A phenylalanine on a β-strand, flanked by small and nonpolar side chains, is the most distinctive residue of the site studied here. It belongs to the molybdopterin synthase sulfur carrier subunit of Halioglobus japonicus, and the binder is a nanobody.

Target sequence: MIKVLFFGRVRESLDCAEQAVPFTSGLDLDALQQALIEEGGPSWGDVLTEENMIRAINHEVVDGNPELAEGDEVAFFPPVTGG

Starting nanobody, numbered sequentially along the chain: QVQLQESGGGLVQAGGSLTLSCAVSGLTSSDYDAGWFRQAPGKEREFVAAILAEDDSPYYTDSVKGRFTISRDNAKNTVFLQMNSLKPEDTAVYYCAADDDPGSGGIFTEEGYNYWGQGTQVTVSS

Backbone model:
Amino acid sequence: MIKVLFFGRVRESLDCAEQAVPFTSGLDLDALQQALIEEGGPSWGDVLTEENMIRAINHEVVDGNPELAEGDEVAFFPPVTGG
Amino acid sequence: QVQLQESGGGLVQAGGSLTLSCAVSGLTSSDYDAGWFRQAPGKEREFVAAILAEDDSPYYTDSVKGRFTISRDNAKNTVFLQMNSLKPEDTAVYYCAADDDPGSGGIFTEEGYNYWGQGTQVTVSS
């Protein structure tokens, strides 16, 4: 299982602080994010496709699409924007 | 009046260690997200580490992974940055920052923080 955390406006917009996603071999961060959107539906898609979403894996900010491992923790933070 | 006071900076040889402290007054312990930023000469200020008020969860920039540790002593209302295996490229003025709207999620950029210390110089010699 992958533990997924949501913060700030992401947490508020989804009305969700935490969710679990099954781990499968070869799962990467982008695929995880897409799985969350498919499970949550259009409103999750609107929130999670926001440009420049900040993503962290195991307490480290990432800027690529790394593969995940069983037991990983993934966090989504809102981007900082002017508006 | 909120005040952040950094200390612990100095000159250290490459491979050495240094502990920075940030004494916070005017905010209740655990009611703010805290962060460390640094600014090297001629560069923009960049994110180093943050610690969340919610559960003391730390987050780090990639370049300090495994070398720096952020922590908080709630009894002393003090935030620490333990810096190990220091490199010349870690040379910078280090700033402590606090966001008194914890959980906002804006911990990775300057704009996410309302309060700033004056900075402390860290110089790593080769």

That phenylalanine is the target's F77. At the start, the nanobody's CDR3 lies over it and reaches the target's V80, while CDR2 meets F7, R11 and H59, and the adjoining framework runs alongside H59, E60 and V61. Every structure and outcome here comes from a prediction model, not from an experiment. Mutations always refer to the nanobody, and each variant is built on and compared with the current lead, initially the starting design.

## Variant 1: D31N, Y59W, S104T

In CDR1, D31 has no lasting contact with the target. Y59 in CDR2 rests against the target's A56, H59, A75 and F77, and S104 in CDR3 grazes its G8, R9 and P78. The modelled interaction gets stronger, and all three mutations are carried forward. W59 keeps the tyrosine's partners and adds the target's F7, while the other two positions behave as before. The larger ring is a plausible source of the gain, although this variant does not isolate it.

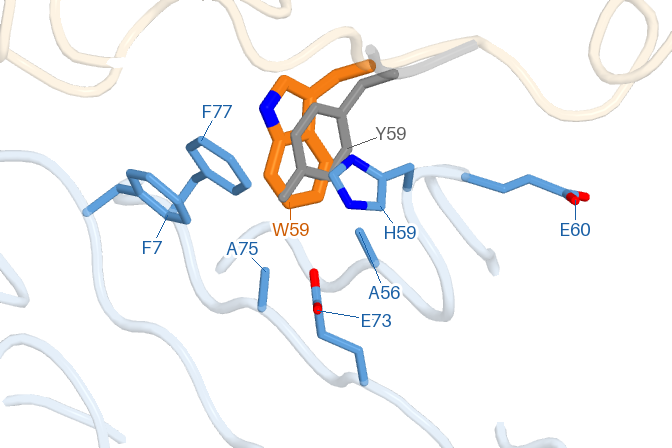
Y59W among target F7, A56, H59, A75 and F77, with the old side chain gray, the new one orange and target residues blue. Only one of the repeated predictions is pictured each time, with dashes for its possible hydrogen bonds; the description keeps to bonds found in a majority of the models.

## Variant 2: G106L

G106 in CDR3 only brushes the target's V80. With leucine here, the nanobody is expected to be a much stronger binder, and it becomes the current lead. L106 settles against the target's P78, probably burying nonpolar surface that glycine, lacking a side chain, leaves uncovered.

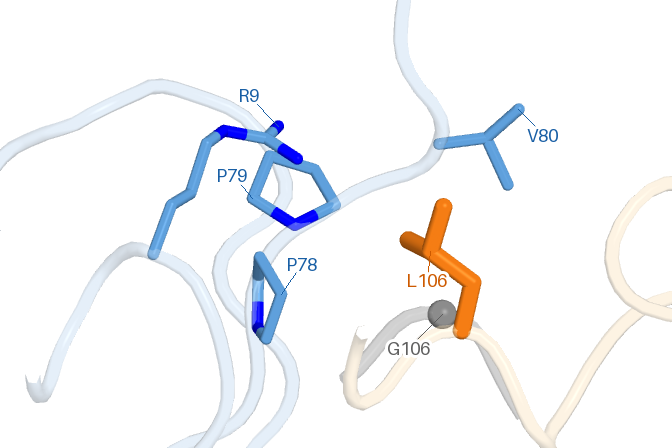
G106L beside target R9, P78, P79 and V80.

## Variant 3: P58Q, T104Y, I107E

The backbone of P58 in CDR2 hydrogen-bonds to the target's H59. In CDR3, T104 skims the target's G8, R9 and P78, and I107 leans on its F77. This variant scores far below the current lead, and the model cannot place it reliably. A carboxylate against a phenyl ring could be costly, but the three effects cannot be separated.

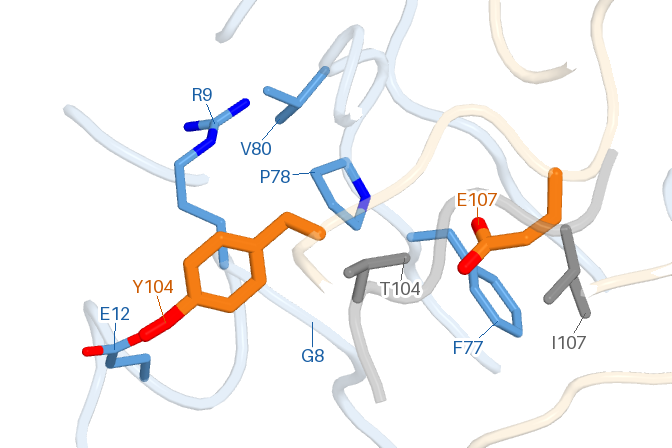
T104Y and I107E near target G8, R9, F77 and P78.

## Variant 4: G103R, G105I, I107V

Both glycines lie in CDR3 and touch the target lightly, G103 at G8 and G105 at G8, F77 and P78, while I107 meets the target's F77. The combination is computed to be highly unfavorable. No dependable binding geometry emerges. Replacing two glycines may crowd or reshape the loop, and valine shortens the reach toward F77.

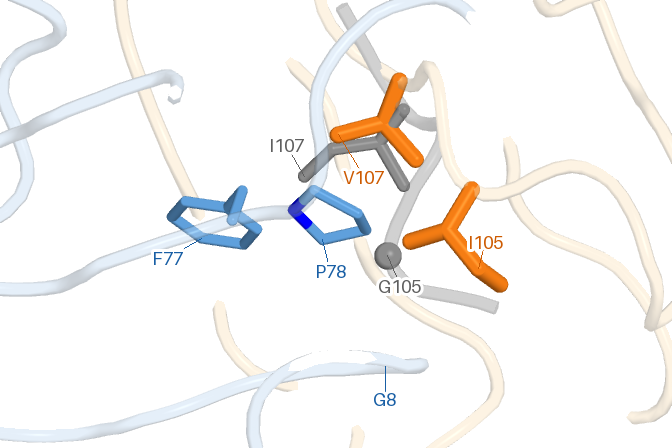
G105I and I107V with target G8, F77 and P78.

## Variant 5: F108K

F108 in CDR3 covers a hydrophobic patch formed by the target's I54, V61 and F77. Lysine is predicted to destabilize the complex severely, leaving its arrangement uncertain. The likely reason is that a broad nonpolar ring gives way to a charge that this patch cannot compensate.

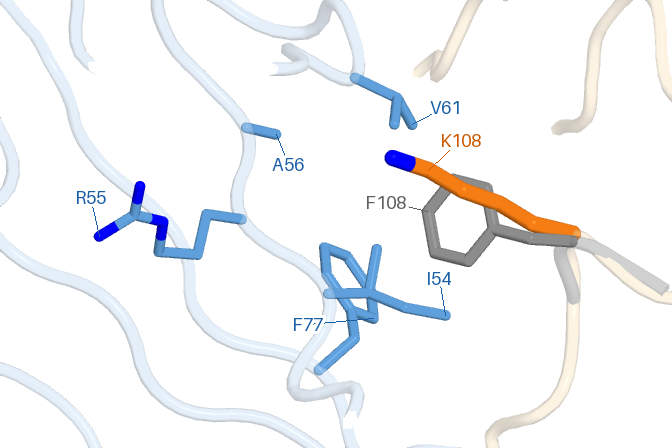
F108K laid onto the earlier design's pose, with target I54, V61 and F77.

## Variant 6: G103Y, G105I, T109M

G103 and G105 sit at the edge of contact with the target's G8, the latter also near F77 and P78, and T109 in CDR3 touches the target's V80. The modelled interaction gets much weaker, with no trustworthy structure to inspect. G105I is shared with variant 4, which makes it a suspect without establishing its role.

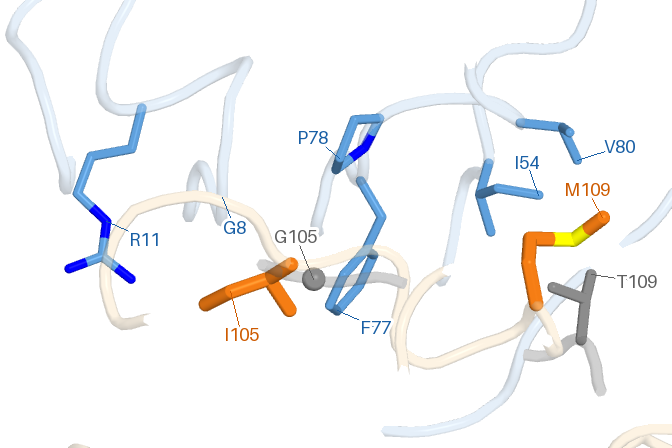
G105I and T109M near target G8, I54, F77, P78 and V80.

## Variant 7: I107F

Here I107, which lies against the target's F77, changes alone. The result is expected to be a far weaker binder, and its position on the target is unresolved. Because phenylalanine is also hydrophobic, the position seems to select for shape, perhaps lacking room for a rigid ring.

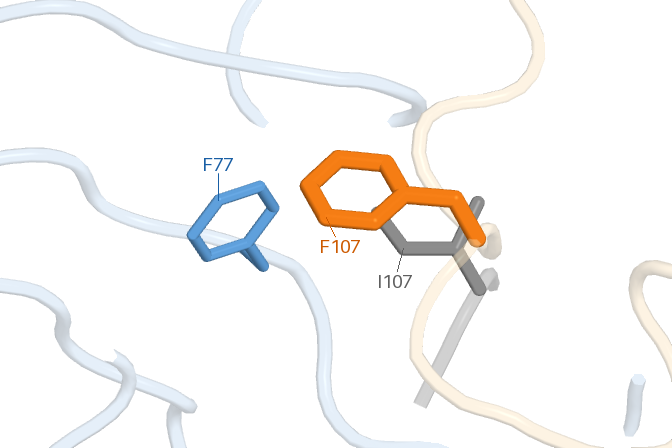
I107F next to target F77.

## Variant 8: S57T, G105P, I107L

S57 in CDR2 makes glancing contact with the target's H59. G105 does likewise with the target's G8, F77 and P78, and I107 abuts F77. Together the mutations score far below the current lead and yield no reliable complex. Proline restricts the backbone and leucine moves the side-chain branch, so either might disturb CDR3, though neither is isolated.

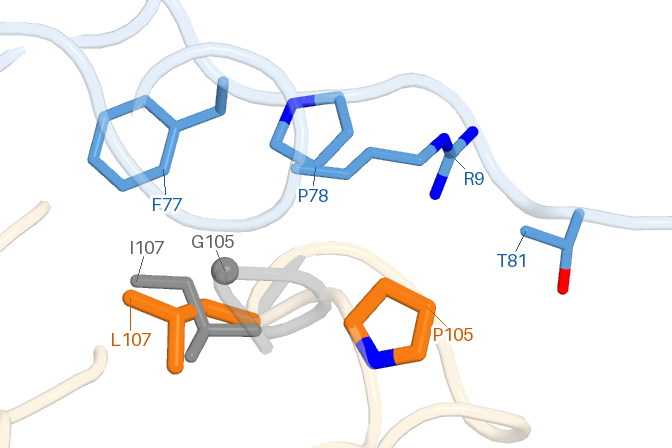
G105P and I107L laid onto the earlier design's pose, near target R9, F77 and P78.

## Variant 9: L106R

L106 rests on the target's P78. Arginine in its place is computed to be unfavorable. R106 finds no steady partner, and the neighboring I107 loses its contact with the target's F77. This suggests that leucine both covers the proline and helps seat the loop, tasks for which a flexible, charged side chain is poorly suited.

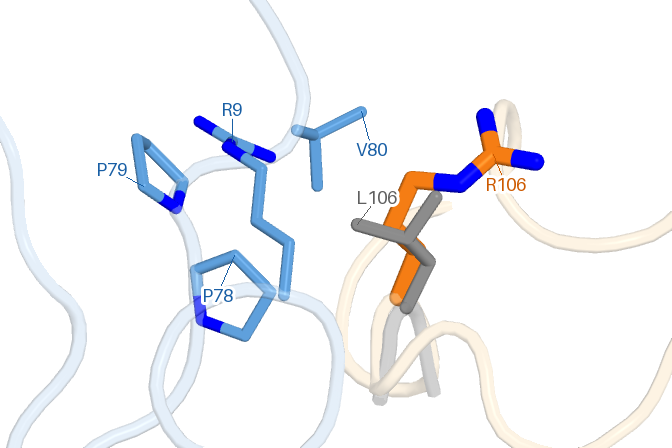
L106R beside target R9, P78, P79 and V80.

## Variant 10: T104Y

T104 lightly touches the target's G8, R9 and P78, and its mutation from variant 3 now appears alone. Tyrosine is predicted to destabilize the complex greatly. Y104 grazes the same residues, so the contacts do not explain the loss. This mutation could nevertheless account for much of the outcome of variant 3.

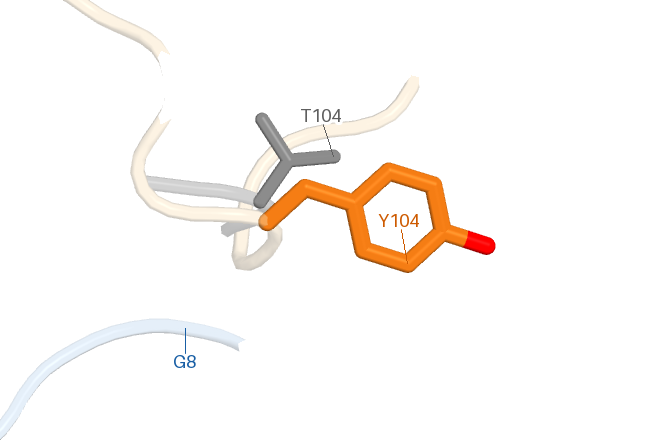
T104Y near target G8.

## Variant 11: G105A

G105 has only marginal contact with the target's G8, F77 and P78. With alanine, the modelled interaction gets stronger, and this variant becomes the current lead. A105 nestles against the target's F7 and F77, and the nanobody's E54 now also reaches F7. The methyl group probably fills a small gap by the two rings and may also steady the loop.

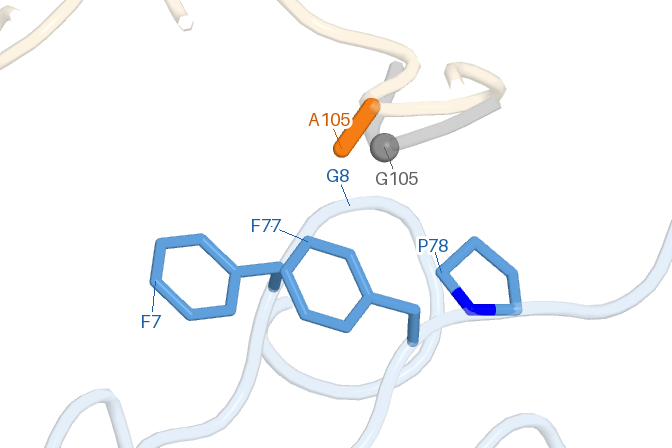
G105A with target F7, G8, F77 and P78.

## Variant 12: E54D, G103Y, T104I

The nanobody's E54, in CDR2, touches the target's F7 and forms a salt bridge with its R11. G103 and T104 skirt the target's G8, with T104 also near R9 and P78. The variant is expected to be a much weaker binder, and the model settles on no convincing placement. Aspartate may be too short for the salt bridge, but the added bulk in CDR3 is an equally possible cause.

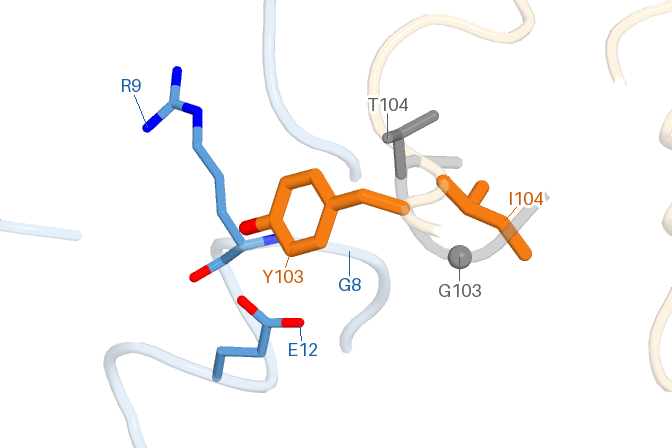
G103Y and T104I laid onto the earlier design's pose, near target G8, R9 and E12.

## Variant 13: T109H

T109 sits against the target's V80. The histidine variant scores about level with the current lead, which is retained. H109 maintains the V80 contact, suggesting that the position has room for a larger polar residue but gains nothing from it.

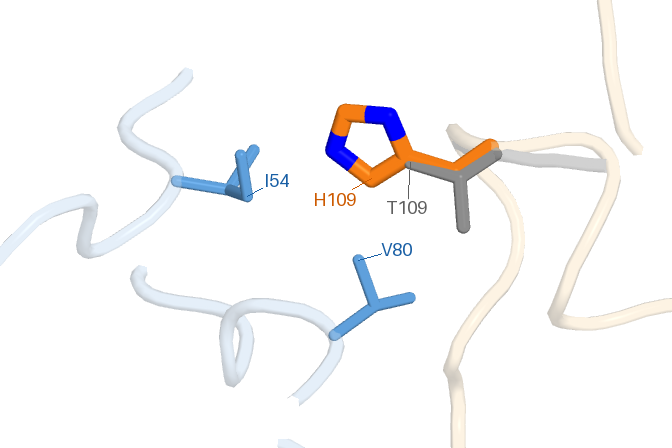
T109H with target I54 and V80.

## Variant 14: D99S

D99 lies in CDR3 without a persistent target partner. Serine leaves the modelled interaction essentially unchanged and is not adopted. S99 also stays clear of the target, so the charge here appears to matter little to the interface.

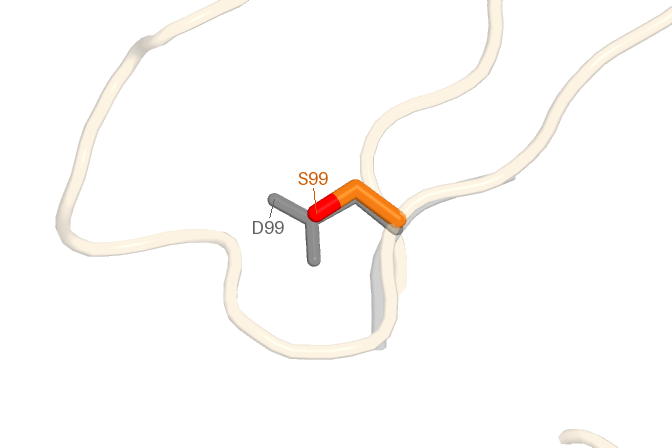
D99S, with no target residue close enough to be drawn.

## Variant 15: P58S

P58 hydrogen-bonds through its backbone to the target's H59. The change to serine is computed to be roughly neutral, and the current lead keeps proline. S58 forms the same bond, as is reasonable for a main-chain contact. This tolerance need not extend to glutamine, which appears only in combination, in variant 3.

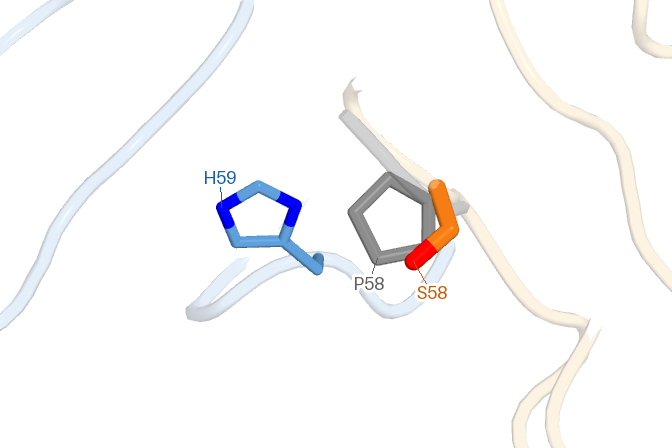
P58S beside target H59.

## Variant 16: W59Q

The nanobody's W59 spans the target's F7, A56, H59, A75 and F77. Glutamine scores far below the current lead, and its complex cannot be modelled with confidence. A narrow polar side chain presumably fails to cover the broad, largely nonpolar surface that tyrosine and tryptophan both occupy.

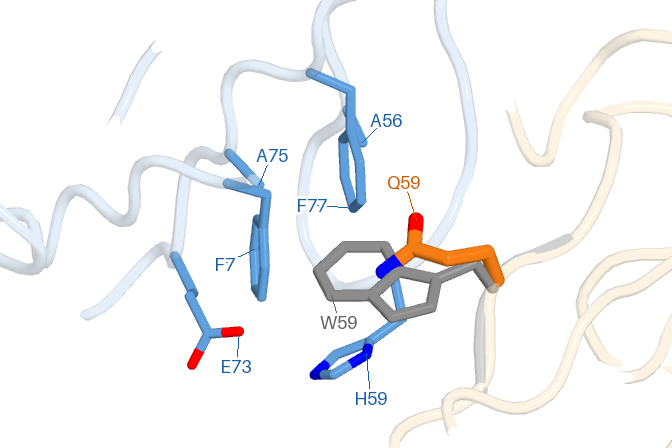
W59Q laid onto the earlier design's pose, with target F7, A56, H59, A75 and F77.

## Variant 17: A105V

A105 fits against the target's F7 and F77. Valine is predicted to destabilize the complex substantially. V105 touches the target's G8 and F77 but no longer F7, and the nanobody's I107 loses its hold on F77. The space seems to accept a methyl group but not a branched side chain, consistent with the losses in both variants containing G105I.

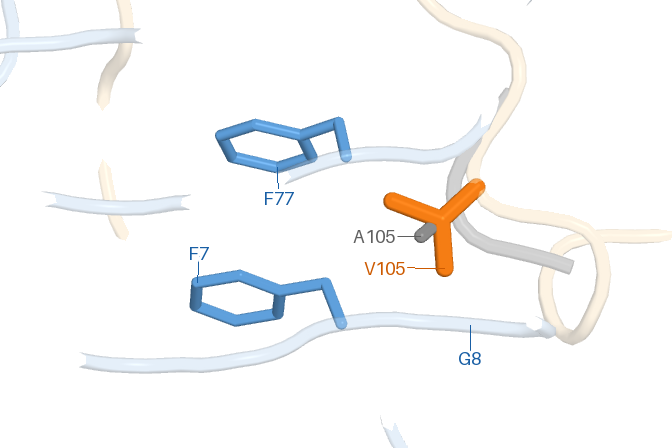
A105V with target F7, G8 and F77.

## What the predictions favor

The best design overall is variant 11, which carries D31N, Y59W, S104T, G105A and G106L. It is expected to be a much stronger binder than the starting nanobody, although its modelled interface is only moderately confident.

Final sequence: QVQLQESGGGLVQAGGSLTLSCAVSGLTSSNYDAGWFRQAPGKEREFVAAILAEDDSPWYTDSVKGRFTISRDNAKNTVFLQMNSLKPEDTAVYYCAADDDPGTALIFTEEGYNYWGQGTQVTVSS

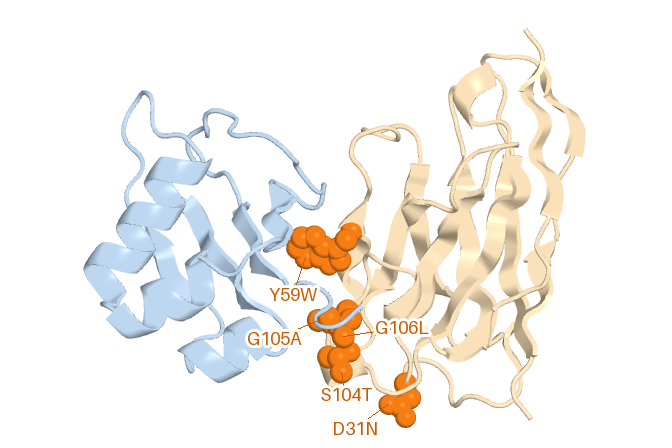
The final complex, with the target pale blue, the nanobody pale orange and side chains that differ from the start as orange spheres.

The predictions favor closely fitted nonpolar coverage of the target's F77 and its surroundings. On the nanobody, this means a large aromatic residue at 59, alanine at 105 against the target's F7 and F77, leucine at 106 over its P78 and V80, isoleucine at 107, and phenylalanine at 108 across its I54, V61 and F77. Polar contacts border this core: the nanobody's E54 pairs with the target's R11, and the backbone at 58 and 60 bonds to the target's H59 and V61. Their contributions are not tested in isolation.

Positions 58, 99 and 109 each tolerate a substitution without predicted benefit. The changes to avoid are positive charge at 106 or 108, glutamine in place of the ring at 59, and excess bulk such as tyrosine at 104, valine at 105 or phenylalanine at 107. Replacing G103 is also suspect, though it is tried only in combination. In these models, added hydrophobic surface helps only where its shape matches the available space.